Researcher: The target is a YlxR family protein from an unclassified Mesoplasma, possibly one domain of it.

Target sequence: MGQLTLRKEVVSQTLQPFESLIRVVKTPKDEILIDSTKTIKGRGVYLAPSLEAIRQARKKRLLDKGLKIRIPNHIYDQLEIEVKEHW

Starting minibinder: QSASSELERLVIRAIQLFQEAQRLGLIQRLSAPALRFARRLQRALGAEAGADDNDAEYKVSLSDSDYDEVAEFIRDLERILRRYERRRRRQ

A model of the two together, with the target as the first chain:
């Protein structure tokens, strides 16, 4: 007997395993962070760790909509680096 | 080891197919056994009303005894979605 923990991936809008997704968080102080430990307090959005998902999220402003704040372009650039180096 | 991983993959696929069928309004096309499993998933996945919480956590309990039921559920969903997609392409 096991347990599968899932979160909604913002681009596909499908539930995917928690550990397979990147969390982007807006803290209570409106800081936007890539939450690699998944422990930062705040509103979160989950993204598939792929360049295509990042491209779609950037084009359609999906992180901005999910976090209800304008996401600086350098966050999307940092996500690309995260995928290339850690995923 | 591979049995537990295979069950997880099947459940993930089942959830993805189920969410697509739900979005398209096709759940009522499922067989009676598949509808029972669908209600089990709906309970595990939380909101029946379609809550819009990007940060929501969903937990699904898995047992190796679920394997055949999950596989049959997937086949039923694939049948319904494939039929729907063919009809859309002809329109």
């Amino acid at each position: 007997m096991g347990q599968l923990t899932l979160r909604k991936e913002v681009v596909s809008q499908t539930l995917q395993p928690f550990e397979s997704l990147i969390r982007v968080v807006k803290t209570p102080k409106d800081e936007i962070l890539i939450d690699s430990t998944k422990t930062i307090k705040g509103r979160g959005v989950y993204l598939a760790p792929s360049l295509e998902a990042i491209r779609q999220a950037r084009k359609k402003r999906l992180l901005d909509k999910g976090l209800k704040i304008r996401i600086p372009n350098h966050i999307y650039d940092q996500l690309e680096i995260e995928v290339k180096e850690h995923w | 080891q591979s049995a537990s991983s295979e069950l997880e993959r099947l459940v993930i696929r089942a959830i993805q197919l189920f969410q697509e069928a739900q979005r398209l309004g096709l759940i009522q096309r499922l067989s009676a056994p598949a509808l029972r499993f669908a209600r089990r998933l709906q309970r595990a996945l939380g909101a029946e009303a379609g809550a819009d919480d990007n940060d929501a956590e969903y937990k699904v309990s898995l047992s190796d005894s679920d394997y055949d039921e999950v596989a049959e559920f997937i086949r039923d969903l694939e049948r319904i979605l494939r039929r729907y997609e063919r009809r859309r392409r002809r329109q």

Modeller: All structures and binding effects here are computed rather than measured.

Researcher: Can the binder mutation I15->L be regarded as beneficial?

Modeller: No, it is predicted to be inconsequential. This first-helix side chain trades target L15 for target L6, while binder Q19 picks up target T14. One hydrophobic contact apparently substitutes for another. The starting design remains our template.

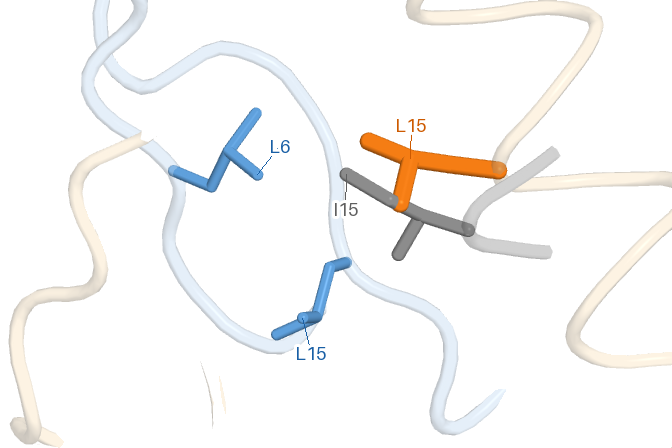
I15->L near target L6 and L15, with the old side chain gray, the new one orange and target residues blue. Here and below, any dashes link polar atoms that lie close in one sampled model; the text counts only contacts that most of the models share.

Researcher: Would you expect V60->T to destabilise the complex?

Modeller: Yes, it is likely destabilised. V60, in the binder's strand, pairs backbone to backbone with target L4, but the mutant has no reliable placement. Threonine is nearly valine's shape, so its hydroxyl may suit these leucine surroundings poorly.

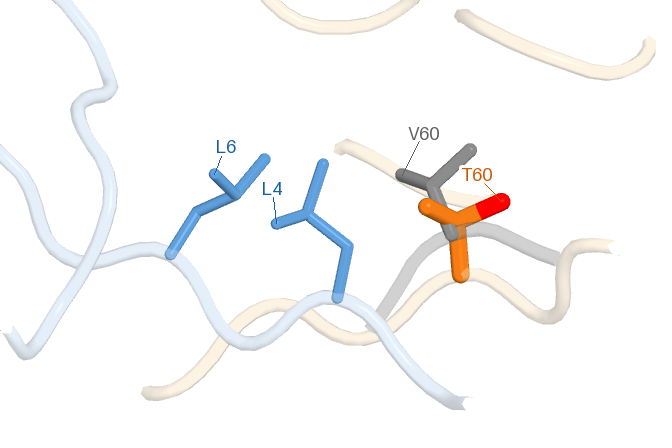
V60->T near target L4 and L6.

Researcher: Would Q19->L + A56->L + E57->D + S61->A be worth keeping?

Modeller: No, predicted binding declines sharply, and the docking becomes uncertain. In the template, Q19 hydrogen-bonds to target L15's backbone and loop residue E57 forms a salt bridge with target R7; A56 and S61 only graze the target. No single mutation can be blamed.

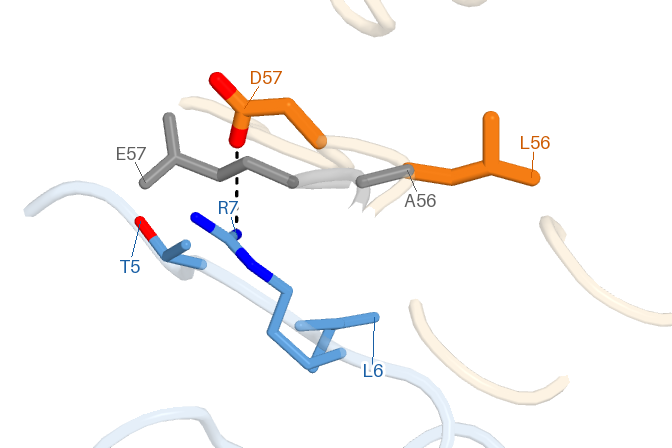
E57->D and A56->L near target T5, L6 and R7.

Researcher: Where does D55->R + E57->Q + V60->A + S61->N land relative to the template?

Modeller: Far below it in the predictions, with no dependable binding mode. Loop residue D55 normally forms salt bridges with target R7 and R23, which an arginine could repel. But E57's charge and much of V60's side chain also go, so the cause is unresolved.

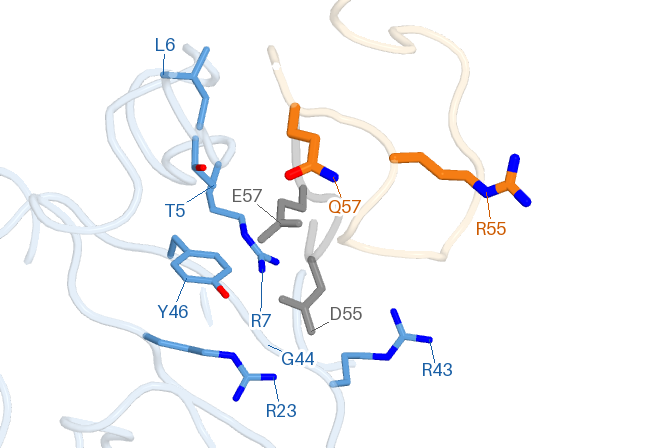
D55->R and E57->Q laid onto the template's pose, with target residues including R7, R23 and Y46.

Researcher: Does Q19->W benefit engagement of the target?

Modeller: No, the modelled effect is negligible. This first-helix position gives up its packing and hydrogen bond with target L15, and bonds to target Q13's backbone instead, which may compensate.

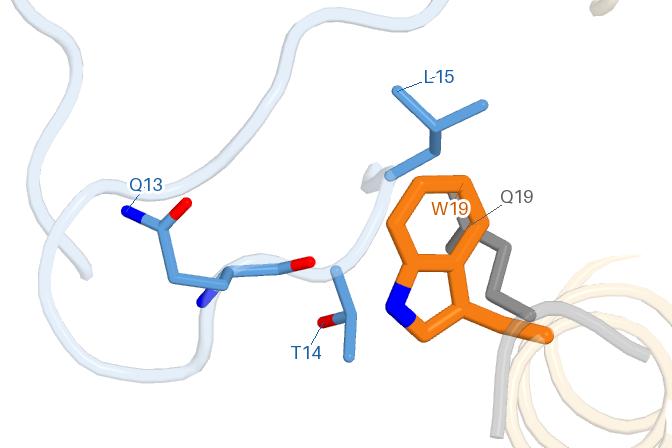
Q19->W near target Q13, T14 and L15.

Researcher: Would E57->Q alone destabilise the complex?

Modeller: No, stability likely stays the same. Glutamine still lies against target T5 and R7, with a hydrogen bond to R7 replacing the salt bridge. The charge seems dispensable here.

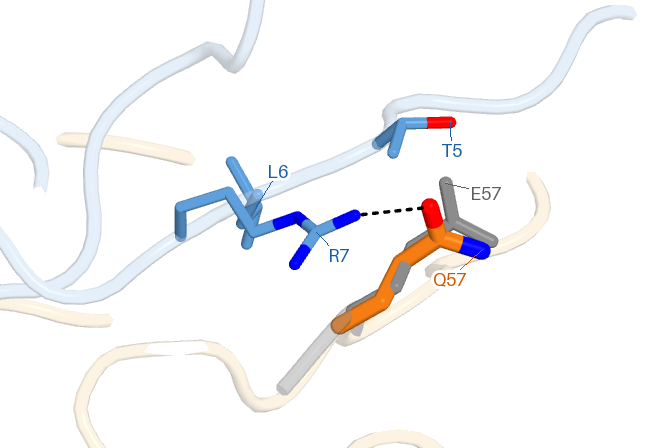
E57->Q near target T5, L6 and R7.

Researcher: If L62->R were adopted, would it be worth keeping?

Modeller: No, predicted binding falls steeply. L62, in the binder's strand, pairs with target G2's backbone, whereas the mutant cannot be placed with confidence. A long, charged side chain may disturb that pairing.

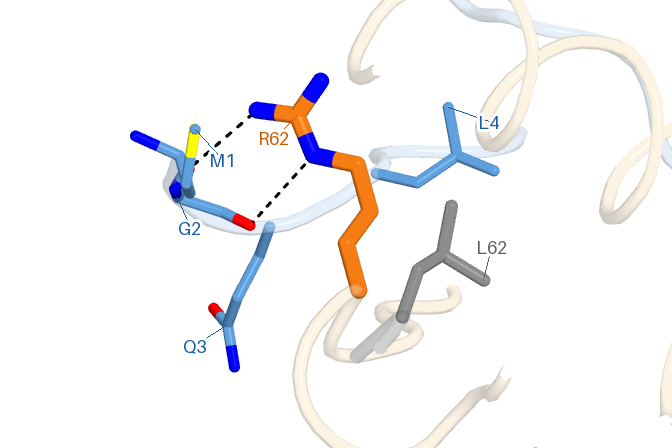
L62->R near target M1, G2, Q3 and L4.

Researcher: Where does A51->L + D52->N + A56->K + E57->Q land?

Modeller: On par with the template, computationally. Loop positions 51 and 52 lose only a faint touch on target K8, position 56 still skims target L6 and R7, and Q57 again hydrogen-bonds to R7. Little of substance changes at the interface.

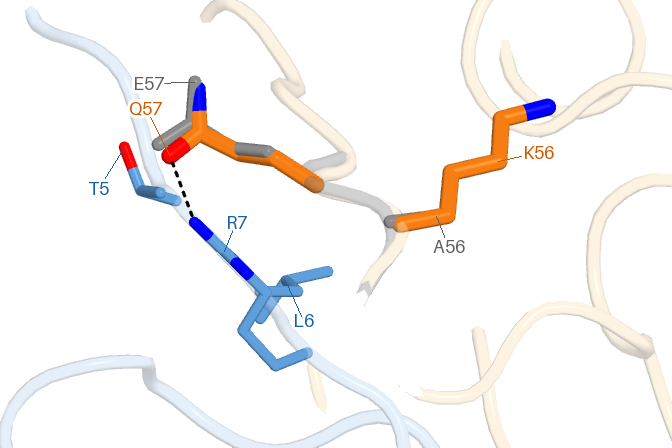
E57->Q and A56->K near target T5, L6 and R7.

Researcher: Can E8->R be regarded as beneficial?

Modeller: Yes, it is predicted to help. The first-helix glutamate hardly reached target L4. Arginine rests against it and forms a salt bridge with target E19, so both its length and its positive charge plausibly contribute. This mutant becomes the template.

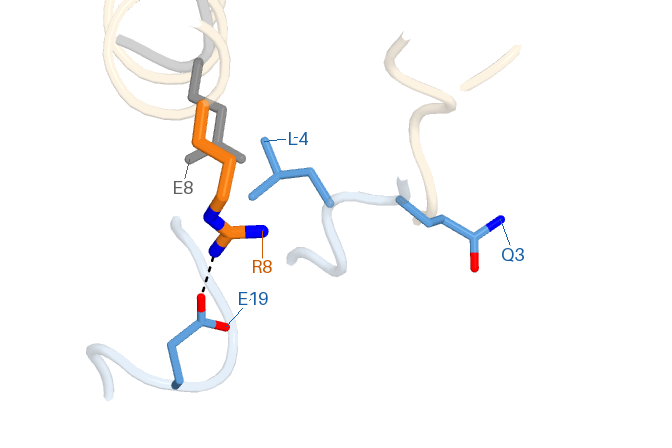
E8->R near target Q3, L4 and E19.

Researcher: Would you expect I27->M + A51->R + N54->P + K59->T to destabilise the complex?

Modeller: No, it is likely stabilised. Loop residue N54 only brushed the target, while proline nestles against target R43, V45 and G66 and may stiffen the loop. Position 27 has no lasting contact, position 51 loses a backbone hydrogen bond to target K8, and position 59 loosens from target Q3. Elsewhere, binder R8 and L62 gain contacts with Q3, and I15 with target L6. Proline is a tempting explanation, but it is not isolated. All four mutations enter the template.

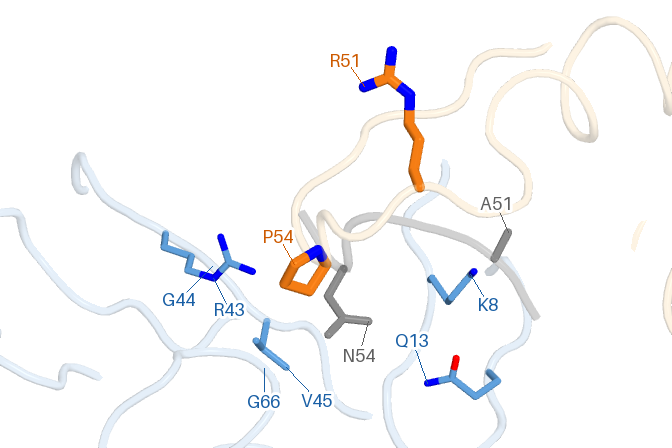
N54->P and A51->R with target residues including K8, R43, V45 and G66.

Researcher: Is P54->S + Y58->L + S61->Q + L62->S worth adopting?

Modeller: No, modelled binding declines greatly, and the binder shifts position. S54 loses proline's packing, S62 no longer lies against target Q3 and L4, and binder I12 leaves target L4 and P17. In the strand, L58 retains tyrosine's contacts with target L6 and L15, and Q61 gains a hydrogen bond to Q3. The combined packing losses may outweigh the gains.

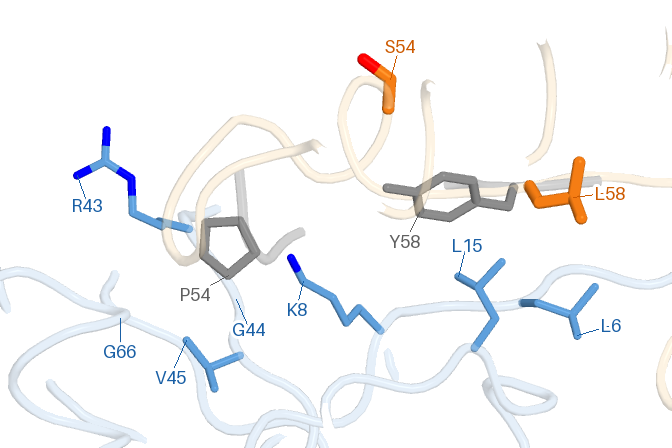
Y58->L and P54->S with target residues including L6, L15, R43 and V45.

Researcher: Where does D55->A land?

Modeller: Below the template, by prediction. Alanine keeps the backbone hydrogen bond to target R7, but loses the salt bridges to R7 and R23 and the hydrogen bonds to target G44 and Y46. Binder P54 also slips off target V45 and G66, suggesting that the carboxylate anchors the loop.

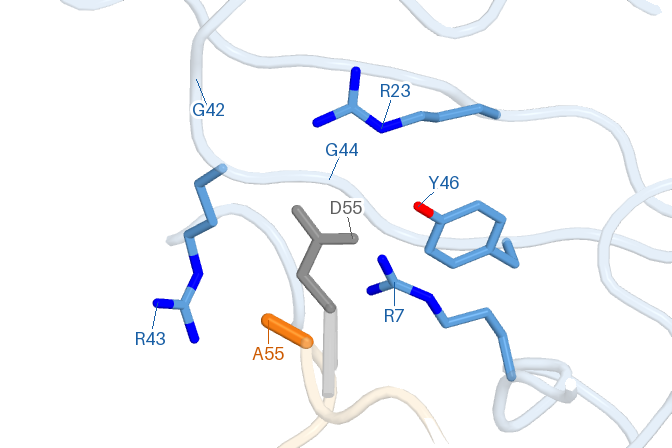
D55->A with target residues including R7, R23, G44 and Y46.

Researcher: Is E20->R + L41->M + A56->R + R82->G beneficial?

Modeller: No, it is predicted to be detrimental. Helical positions 20, 41 and 82 have no persistent target contact before or after, and position 56 remains peripheral. Binder I15 loses target L6, but the contacts offer little explanation. Glycine might weaken the third helix.

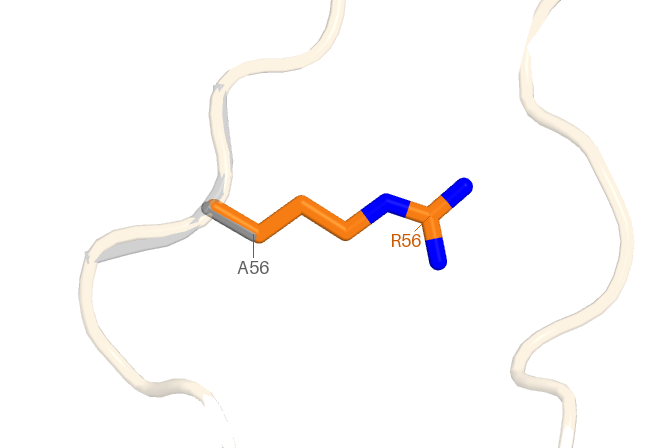
A56->R, with no target residue close enough to draw.

Researcher: Would L62->I destabilise the complex?

Modeller: No, stability is likely about unchanged. Isoleucine preserves the pairing with target G2, though packing on target Q3 and L4 goes, as does binder P54's contact with target G66. A similar hydrophobic side chain seems sufficient.

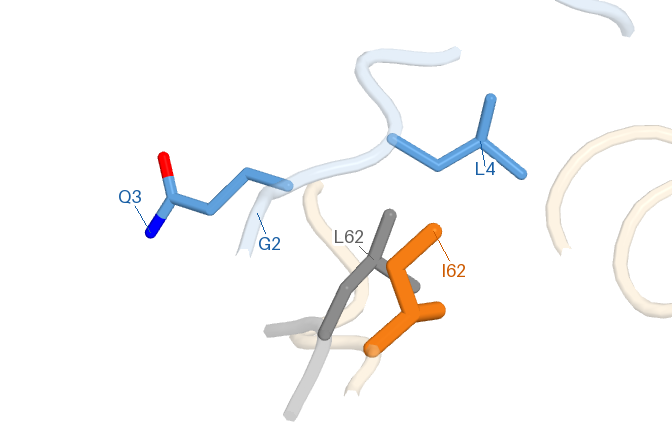
L62->I near target G2, Q3 and L4.

Researcher: Would D55->L be worth keeping?

Modeller: No, predicted binding drops heavily. Leucine holds none of aspartate's contacts, not even the backbone bond that alanine kept. Binder P54 and L62 lose some packing too, although T59 gains target Q3. Hydrophobic bulk appears ill suited to this charged site.

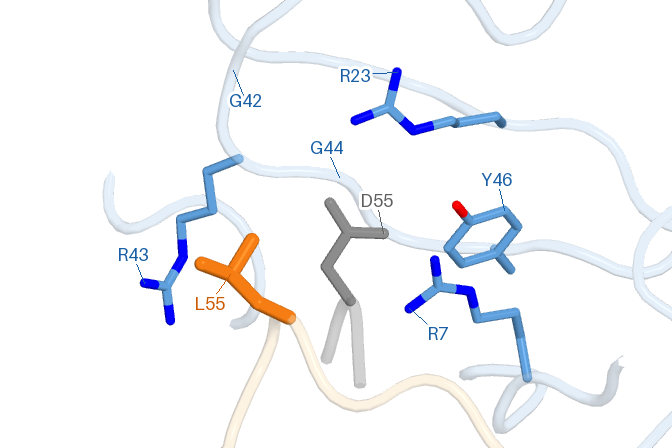
D55->L with target residues including R7, R23, G44 and Y46.

Researcher: Where does A56->R land on its own?

Modeller: Above the template in the predictions, so it is carried forward. Like alanine, arginine only skims target L6 and R7, leaving the gain unexplained. The earlier decline with this mutation probably came from its companions or the combination.

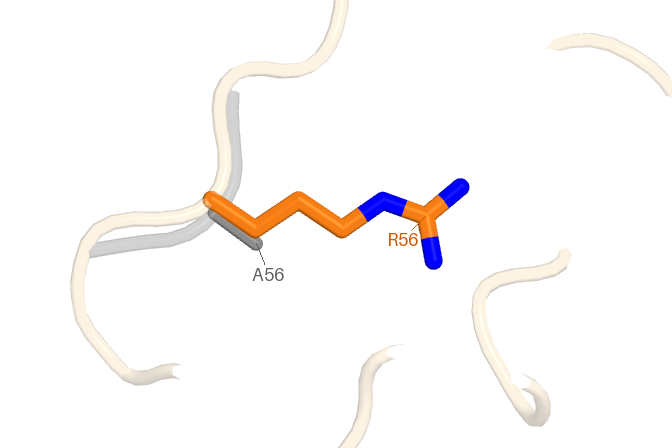
A56->R alone, with no target residue near enough to show.

Researcher: Can V60->H be regarded as beneficial?

Modeller: No, it is predicted to be strongly detrimental. Valine's pairing with target L4 gives way to an uncertain docking. Histidine and threonine both add polarity, and histidine's ring may also crowd the site.

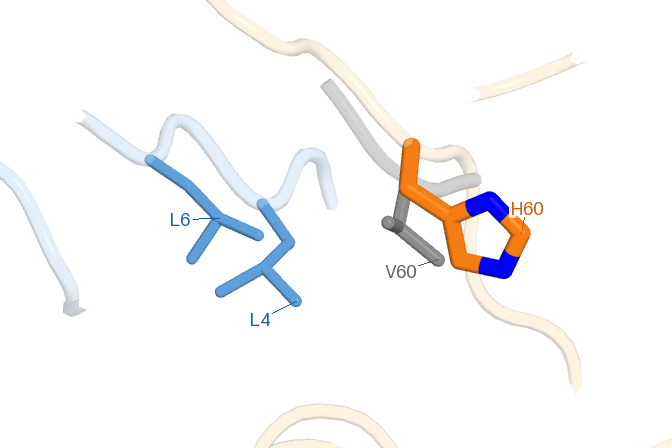
V60->H near target L4 and L6.

Researcher: Would you expect R8->E + I15->M + E57->P + V60->Q to destabilise the complex?

Modeller: Yes, probably severely; no credible arrangement emerges. Template residues R8 and V60 contact target L4, I15 meets target L6, and E57 meets target T5 and R7. Undoing E8->R and making position 60 polar are both suspects, and proline could distort the approach to the strand, but their effects cannot be separated.

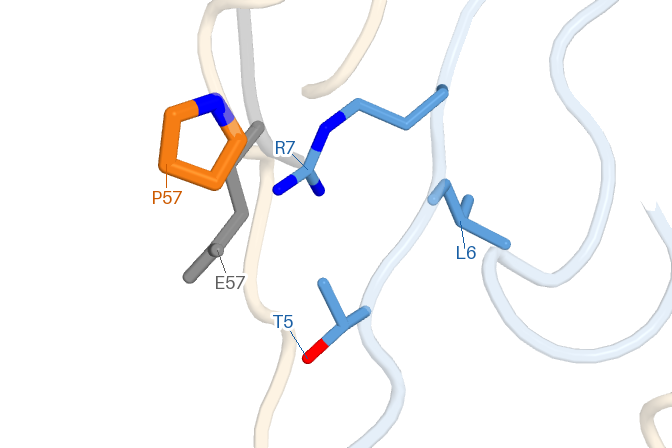
E57->P near target T5, L6 and R7.

Researcher: Which design is best overall?

Modeller: The one carrying E8->R + I27->M + A51->R + N54->P + A56->R + K59->T. It is predicted to bind far better than the start, with a confidently modelled interface.

Final sequence: QSASSELRRLVIRAIQLFQEAQRLGLMQRLSAPALRFARRLQRALGAEAGRDDPDREYTVSLSDSDYDEVAEFIRDLERILRRYERRRRRQ

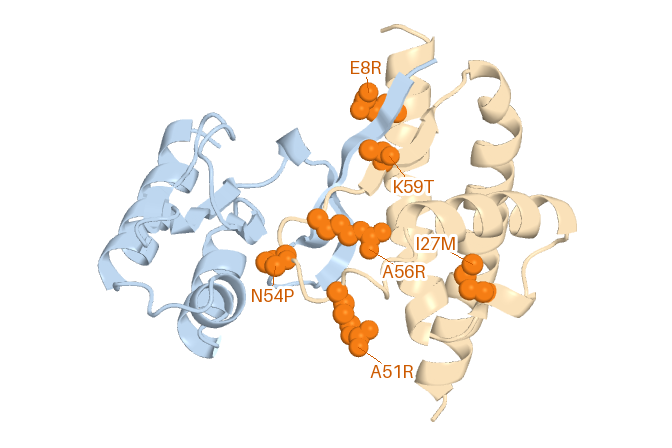
The final complex, with the target pale blue, the binder pale orange and side chains that differ from the start as orange spheres.

Researcher: What does this target want from a binder?

Modeller: The predictions favor a strand pairing binder Y58, V60 and L62 with target L6, L4 and G2, with valine at 60 and leucine or isoleucine at 62. They favor aspartate at 55, engaging target R7, R23, G44 and Y46. Binder I12, I15 and L45 supply hydrophobic cover for target L4, P17, L6 and L15.

Arginine is favored at 8, though its salt bridge to target E19 does not persist in the final model, and at 56, for unclear reasons. Proline at 54 packs well, but its benefit is known only in combination. Position 15 tolerates leucine, 19 tryptophan and 57 glutamine. The predictions argue against polar residues at 60, arginine at 62, and losing the carboxylate at 55.